# Mutating a nanobody against a bacterial tRNA methyltransferase

The target, a putative bacterial tRNA (cytidine(34)-2'-O)-methyltransferase: MALNIALIQPQIPPNTGSIARLCVATDTPLHLIEPLGFSIADAEVRRAGLDYWDRLDLWVHPDWFAFRDAMNRGRCLYFSAKATESYLNAPYRSNSCLVFGSETEGMPLRILEKHPDQCFTIPMTGPVRSLNLANAVSIVLYEALRQTGRESAAGSQESASSGDLLQTPDS

The starting nanobody (VHH): QLQLVESGGGLVQAGGSMRLSCAASGFSLPLSMGWHRQAPGKQRELVAKIEGGSIYYDDSVKGRFTISRDNTKNTVYLQMNSLKVEDTAVYYCAALDKKGNIKRYYWGQGTQVTVSS

The predicted pose of the binder on its target:
């Protein structure tokens, strides 16, 4: 089971290219929900100079409803500057799908209204309205990896080490 | 170029049977094929699918519907027996295709199934 990234109608090829490289680096399936602002055949996206393009687990969906029908709805967590709950408090699971809006329109309001308990934001203290899409994806993905990886490690370590807590760390 | 074409829908009385077909043209070998349906006022839902050697049925159709696949024709069939009025919906064929490392989900235009009491 793996975390998944979904991009709703991404518009800017370099952002998707950067996210694709991130997804290859983390073994994360990438979902693109059409219409896109570019062609998948576009050399700038598919051949963004990355040696890893052939390793990308890439899924293309014709619209939001096709993606939603293909995906377990309980797995989806939505990230938007318009949400109020911090991304740090999202209920990440090892199979969560992390969903992001487009560069131009953001997360569709219908999703925010229908799923208010599953929408989260990256807090910003500076005078910008939103982060670059690739930066937002990177921040959320690595927090999700931290939380889900630690849950598995904590369970195994706690079970294995309960009898050894009195030993010195250097032994 | 890549197309899913449904056929076999129509009007049938409750308790009757109907067989839907979906021909996949332009695909080399889809990873999965299946059927979804959308009843008036409801969300589209998965009815049945074949993925490799695995078959899935929604609980509401289990025992009444049978999905099968002819890989030589890239065609999937849905045999619907003991039909109920609640089965009235537009039935959509869906296929998951892989080209290189890219997986793309395709949908047919849908075929109406109407079950009268």
């Amino acid at each position: 089971m793996a975390l998944n990234i979904a991009l709703i109608q991404p518009q800017i090829p370099p952002n998707t290219g950067s996210i694709a490289r991130l997804c290859v680096a983390t073994d994360t399936p990438l979902h693109l929900i059409e219409p896109l602002g570019f062609s998948i055949a576009d050399a700038e996206v598919r051949r963004a100079g990355l040696d890893y393009w052939d390793r990308l687990d890439l899924w293309v969906h014709p619209d939001w409803f096709a993606f939603r029908d293909a995906m377990n709805r309980g797995r989806c967590l939505y990230f938007s500057a318009k949400a109020t709950e911090s991304y740090l408090n999202a209920p990440y699971r090892s199979n969560s799908c992390l969903v992001f809006g487009s560069e131009t329109e953001g997360m569709p309001l219908r999703i925010l209204e229908k799923h208010p308990d599953q929408c989260f934001t990256i807090p910003m203290t500076g005078p910008v309205r939103s982060l670059n899409l690739a930066n937002a994806v990177s921040i959320v993905l690595y927090e999700a990896l931290r939380q889900t990886g630690r849950e598995s490690a904590a369970g195994s370590q706690e079970s294995a080490s309960s009898g050894d807590l009195l030993q010195t760390p250097d032994s | 170029q890549l197309q899913l074409v449904e056929s076999g829908g129509g009007l049938v009385q409750a308790g009757g049977s109907m067989r839907l077909s979906c021909a996949a043209s332009g695909f080399s070998l889809p990873l999965s094929m299946g059927w979804h349906r959308q009843a008036p006022g409801k969300q589209r839902e998965l009815v049945a699918k074949i993925e490799g050697g695995s078959i899935y049925y929604d609980d509401s159709v289990k025992g009444r519907f049978t999905i099968s696949r002819d890989n030589t024709k890239n065609t999937v069939y849905l045999q619907m027996n003991s039909l109920k009025v609640e089965d009235t919906a537009v039935y959509y064929c869906a296929a998951l295709d892989k080209k290189g490392n890219i997986k793309r989900y395709y949908w047919g235009q849908g075929t109406q199934v109407t079950v009268s009491s």

The site centred on the target strand L58–H61, flanked by loop residues E34, I40, L56 and D57 and helical residues W53, D54 and A66. The nanobody's CDR3 lay along that strand, pairing with it through backbone hydrogen bonds. Numbering is sequential along each chain, with no antibody scheme applied. All structures and changes in binding were computed, not measured.

## 1. Y56D

Y56D, in the nanobody's CDR2, was expected to leave affinity about the same. Neither tyrosine nor aspartate made a lasting contact with the target, and the starting design remained the running best.

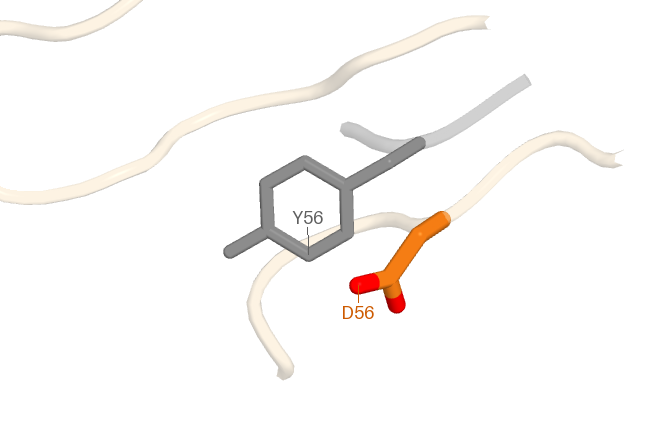
Y56D, with the old side chain gray and the new one orange; target residues, blue in close-ups, are too distant to appear here. In every panel, a dashed line is a polar contact in that particular model; the text counts only contacts that most of the models share.

## 2. R104N

R104N, in CDR3, was expected to reduce affinity. Arginine had formed a salt bridge with target E34 and rested against target V60. Asparagine is neutral and much shorter, so it probably could not serve either role, although the mutant could not be placed reliably on the target. R104 stayed.

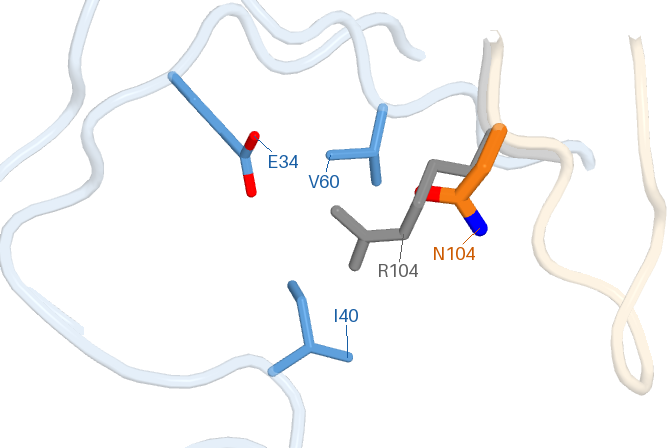
R104N, with target E34, I40 and V60.

## 3. K103F

The prediction for K103F was reduced affinity. This CDR3 lysine had paired its charge with target D57 and lain against W59, while its backbone hydrogen-bonded to target L58 and V60. The mutant's binding geometry was uncertain, but phenylalanine cannot form the salt bridge, a likely cost. Lysine was kept.

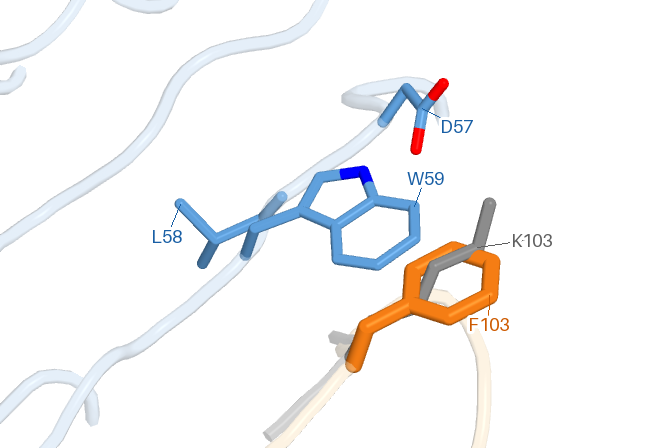
K103F, with target D57, L58 and W59.

## 4. R104Q

R104Q was also expected to reduce affinity and was dropped. No dependable model of the complex emerged. Glutamine reaches further than asparagine but still offers target E34 no positive charge, suggesting that a longer polar side chain was not enough to replace arginine.

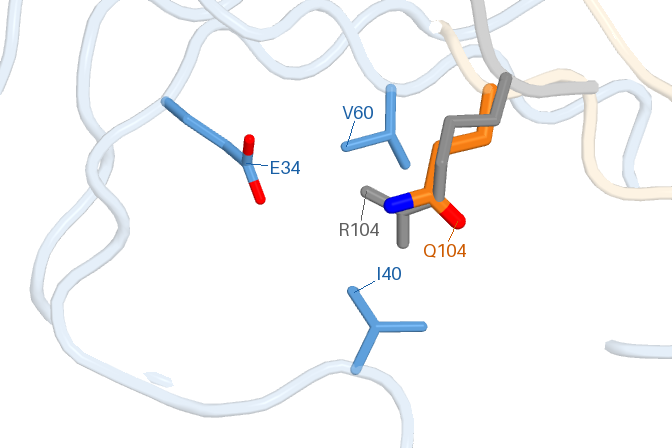
R104Q beside target E34, I40 and V60.

## 5. I102W

With I102W, affinity was expected to fall. The CDR3 isoleucine had nestled against a hydrophobic patch of target I40, L58 and V60. Tryptophan may have been too bulky for that space, though its position could not be modelled with confidence. I102 was retained.

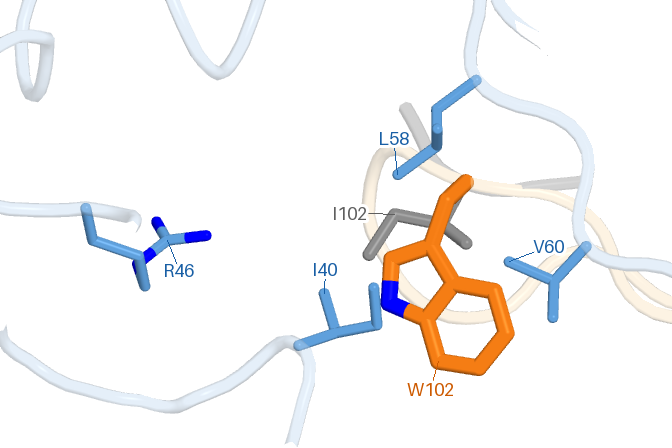
I102W, with target I40, R46, L58 and V60.

## 6. L96M

L96M was expected to enhance affinity and became the running best. Both side chains at this CDR3 position leaned on target W59, so no new partner explained the gain. Methionine is unbranched and flexible, with a polarizable sulfur, and may have fitted the indole ring more closely.

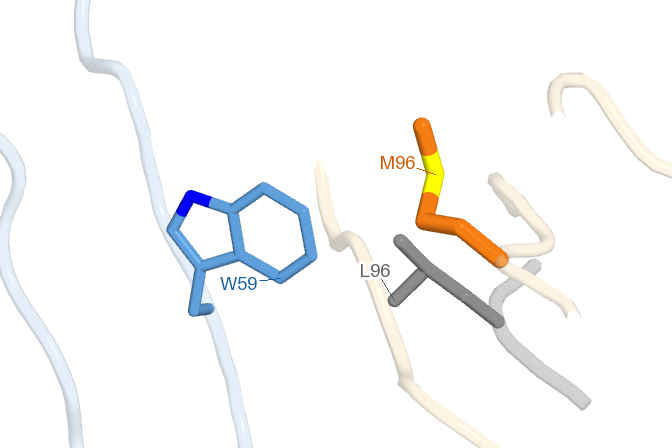
L96M next to target W59.

## 7. K103W

K103W, made on the L96M background, was expected to reduce affinity sharply and was discarded. Like phenylalanine, tryptophan removed the charge facing target D57, and its larger ring may also have crowded target W59. Without a trustworthy bound structure, that remained an inference.

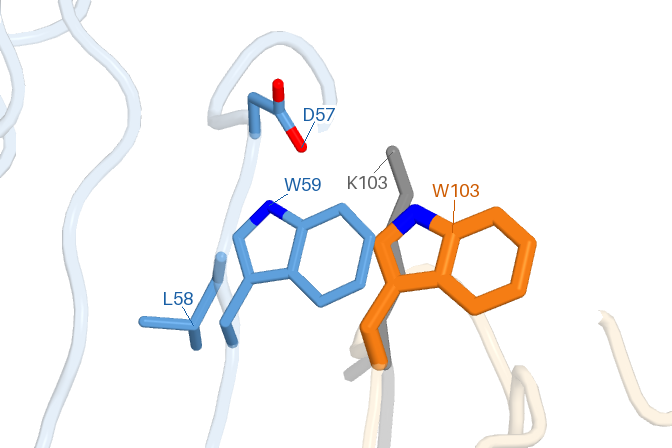
K103W, with target D57, L58 and W59.

## 8. N101T

A large reduction in affinity was expected from N101T, so asparagine stayed. That CDR3 residue had hydrogen-bonded to the backbone of target W53 and L56. Threonine's hydroxyl may have fallen short of those partners with little packing to compensate, but how the mutant sat on the target was unresolved.

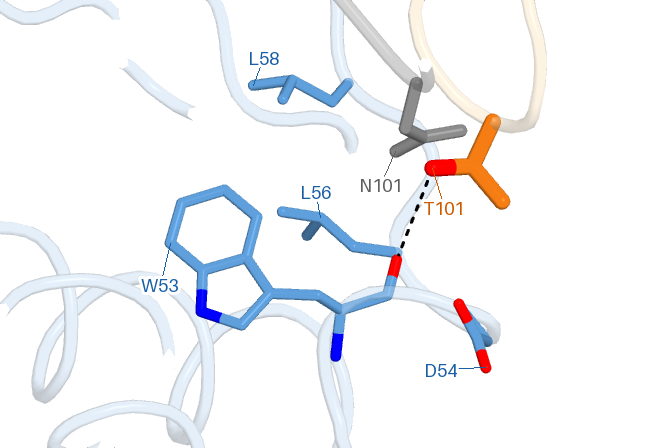
N101T, with target W53, D54, L56 and L58.

## 9. K99Q

K99Q was expected to enhance affinity, making L96M/K99Q the running best. Neither lysine nor glutamine consistently touched the target, so direct contacts did not explain the result. Removing a charge might have altered the preferred shape of CDR3.

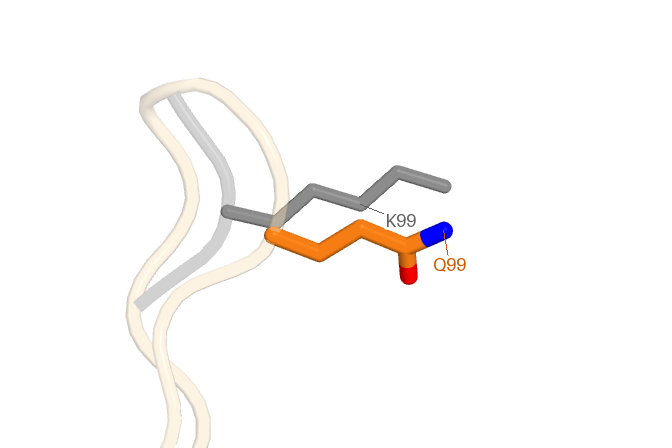
K99Q, with the old binder laid onto the new pose and no target residue near enough to draw.

## 10. Y56D

On the L96M/K99Q background, Y56D was expected to reduce affinity and was not kept. Nanobody position 56 again lacked a stable target contact with either side chain, but this time the nanobody shifted on the target. The cause was unclear, yet a mutation that had been neutral in one background carried a cost in another.

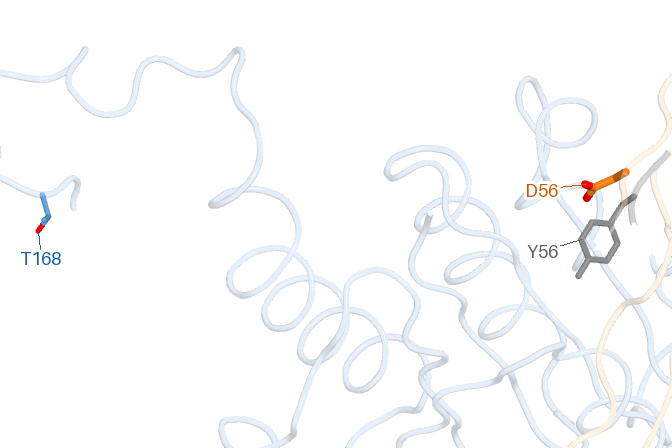
Y56D, with target T168.

## 11. R104I

R104I was expected to reduce affinity greatly and was set aside. Isoleucine could in principle pack against target V60, but it cannot replace the salt bridge to target E34. No reliable binding mode was found. All three replacements thus pointed to a need for arginine's charge and reach.

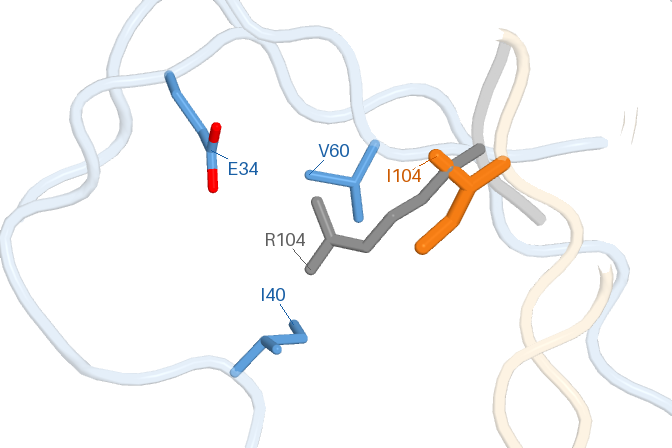
R104I laid onto the earlier design's pose, with target E34, I40 and V60.

## 12. Y105A

For Y105A, the expectation was a steep loss of affinity. In the running best, this CDR3 tyrosine lay against target A70, L165 and L166. Alanine made a backbone hydrogen bond with target V60 but gave up that packing, and nanobody W107 lost touch with target D69. The missing ring probably left the surface poorly filled, and tyrosine stayed.

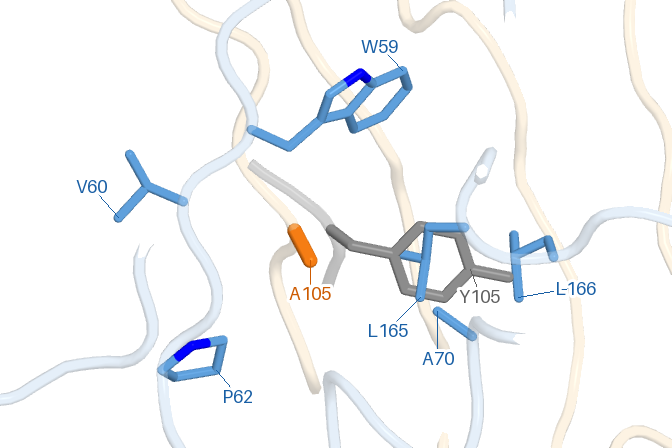
Y105A, with target W59, V60, P62, A70, L165 and L166.

## 13. N101I

N101I was expected to leave affinity essentially unchanged and was not carried forward. Asparagine had hydrogen-bonded to the backbone of target W53 and L56 and touched W53 and D54. Isoleucine instead packed against target W53 and L58. Its larger hydrophobic surface may have repaid the lost bonds where threonine's could not, although the two were tried in different backgrounds.

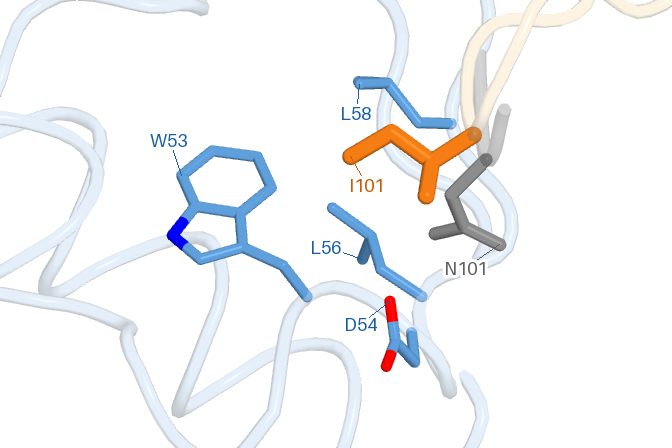
N101I beside target W53, D54, L56 and L58.

## 14. Y105H

Y105H was expected to reduce affinity and was rejected. Histidine kept target L166, traded A70 and L165 for W59 and D164, and hydrogen-bonded to D164. Nanobody H36 and W107 gained contact with target L166, as did nanobody Q43 with target R73, while W107 lost target D69. The new contacts apparently did not make up for tyrosine's larger ring.

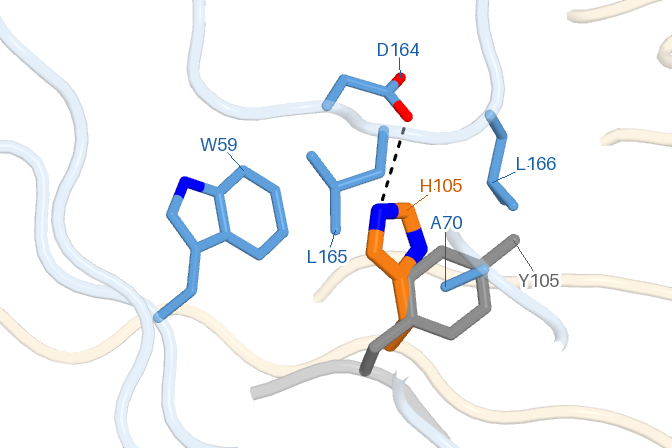
Y105H, with target W59, A70, D164, L165 and L166.

## 15. Y105S

Reduced affinity was also expected for Y105S, leaving the running best unchanged. Serine hydrogen-bonded to target H61 and, backbone to backbone, to V60, but tyrosine's packing was gone. The nanobody shifted, its I102 gaining target L58 and its W107 losing target A70. The bond to H61 may be why serine cost less than alanine.

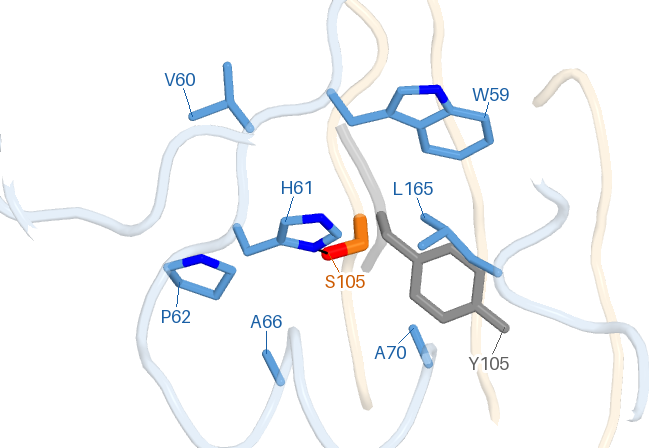
Y105S, with target W59, V60, H61, P62, A66, A70 and L165.

## 16. P30I

P30I, in CDR1, was expected to enhance affinity substantially and joined the running best. Neither residue held a persistent target contact, but the nanobody adopted a different pose. Proline restricts the backbone, so replacing it may have let the loops settle differently; contacts at this position offered no explanation.

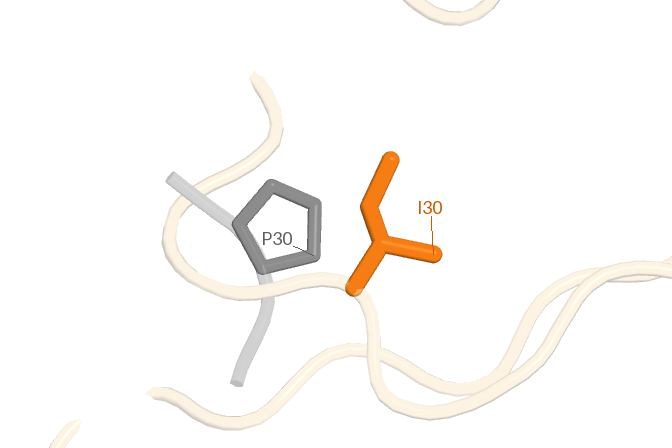
P30I, with no target residue close enough to be shown.

## 17. N101Q

N101Q was expected to reduce affinity and was not adopted. Asparagine had hydrogen-bonded to the backbone of target W53 and L56, rested on D54 and paired its own backbone with L58. Glutamine only grazed target D54, L56 and L58. Its extra methylene probably pushed the amide out of register without supplying isoleucine's packing.

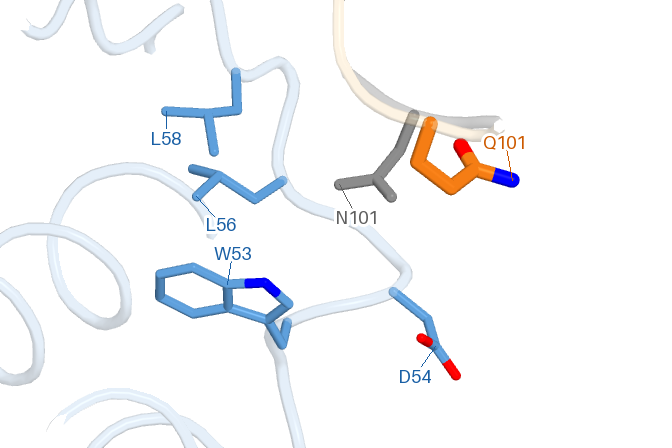
N101Q, with target W53, D54, L56 and L58.

## The final design and what this target wants

The overall best was P30I/L96M/K99Q, expected to enhance affinity greatly over the start: QLQLVESGGGLVQAGGSMRLSCAASGFSLILSMGWHRQAPGKQRELVAKIEGGSIYYDDSVKGRFTISRDNTKNTVYLQMNSLKVEDTAVYYCAAMDKQGNIKRYYWGQGTQVTVSS

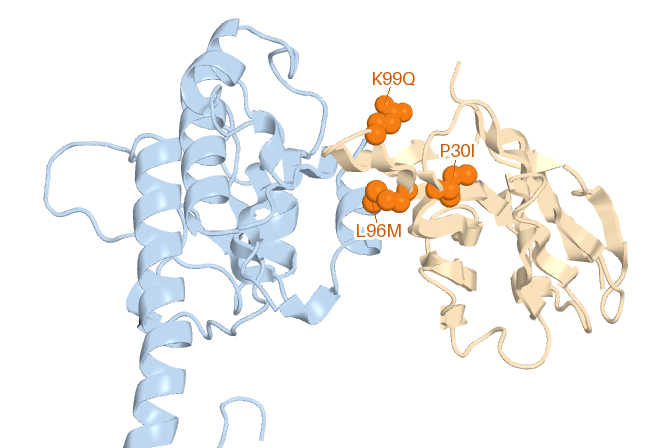
The final complex, with the target pale blue, the binder pale orange and side chains that differ from the start as orange spheres.

In the confidently modelled final interface, CDR3 residues N101, K103 and Y105 paired with the backbone of target L58 and V60. Y105 now also lay against target P62, A66 and D69 and hydrogen-bonded to D69. From the framework, H36 touched target D69, while W107 covered target P62, D63, F65 and A66 and hydrogen-bonded to D63. Neither framework position was varied.

The predictions favor a binder with long, positive side chains at 103 and 104, facing target D57 and E34. They also favor methionine at 96 against target W59, isoleucine over tryptophan at 102, and tyrosine at 105. Position 101 suits asparagine's hydrogen bonds or, about equally in the background tried, isoleucine's packing. Isoleucine at 30 and glutamine at 99 appear to help indirectly.

The predictions disfavor aromatics at 103, neutral replacements at 104, smaller side chains at 105, threonine or glutamine at 101 and, depending on background, aspartate at 56.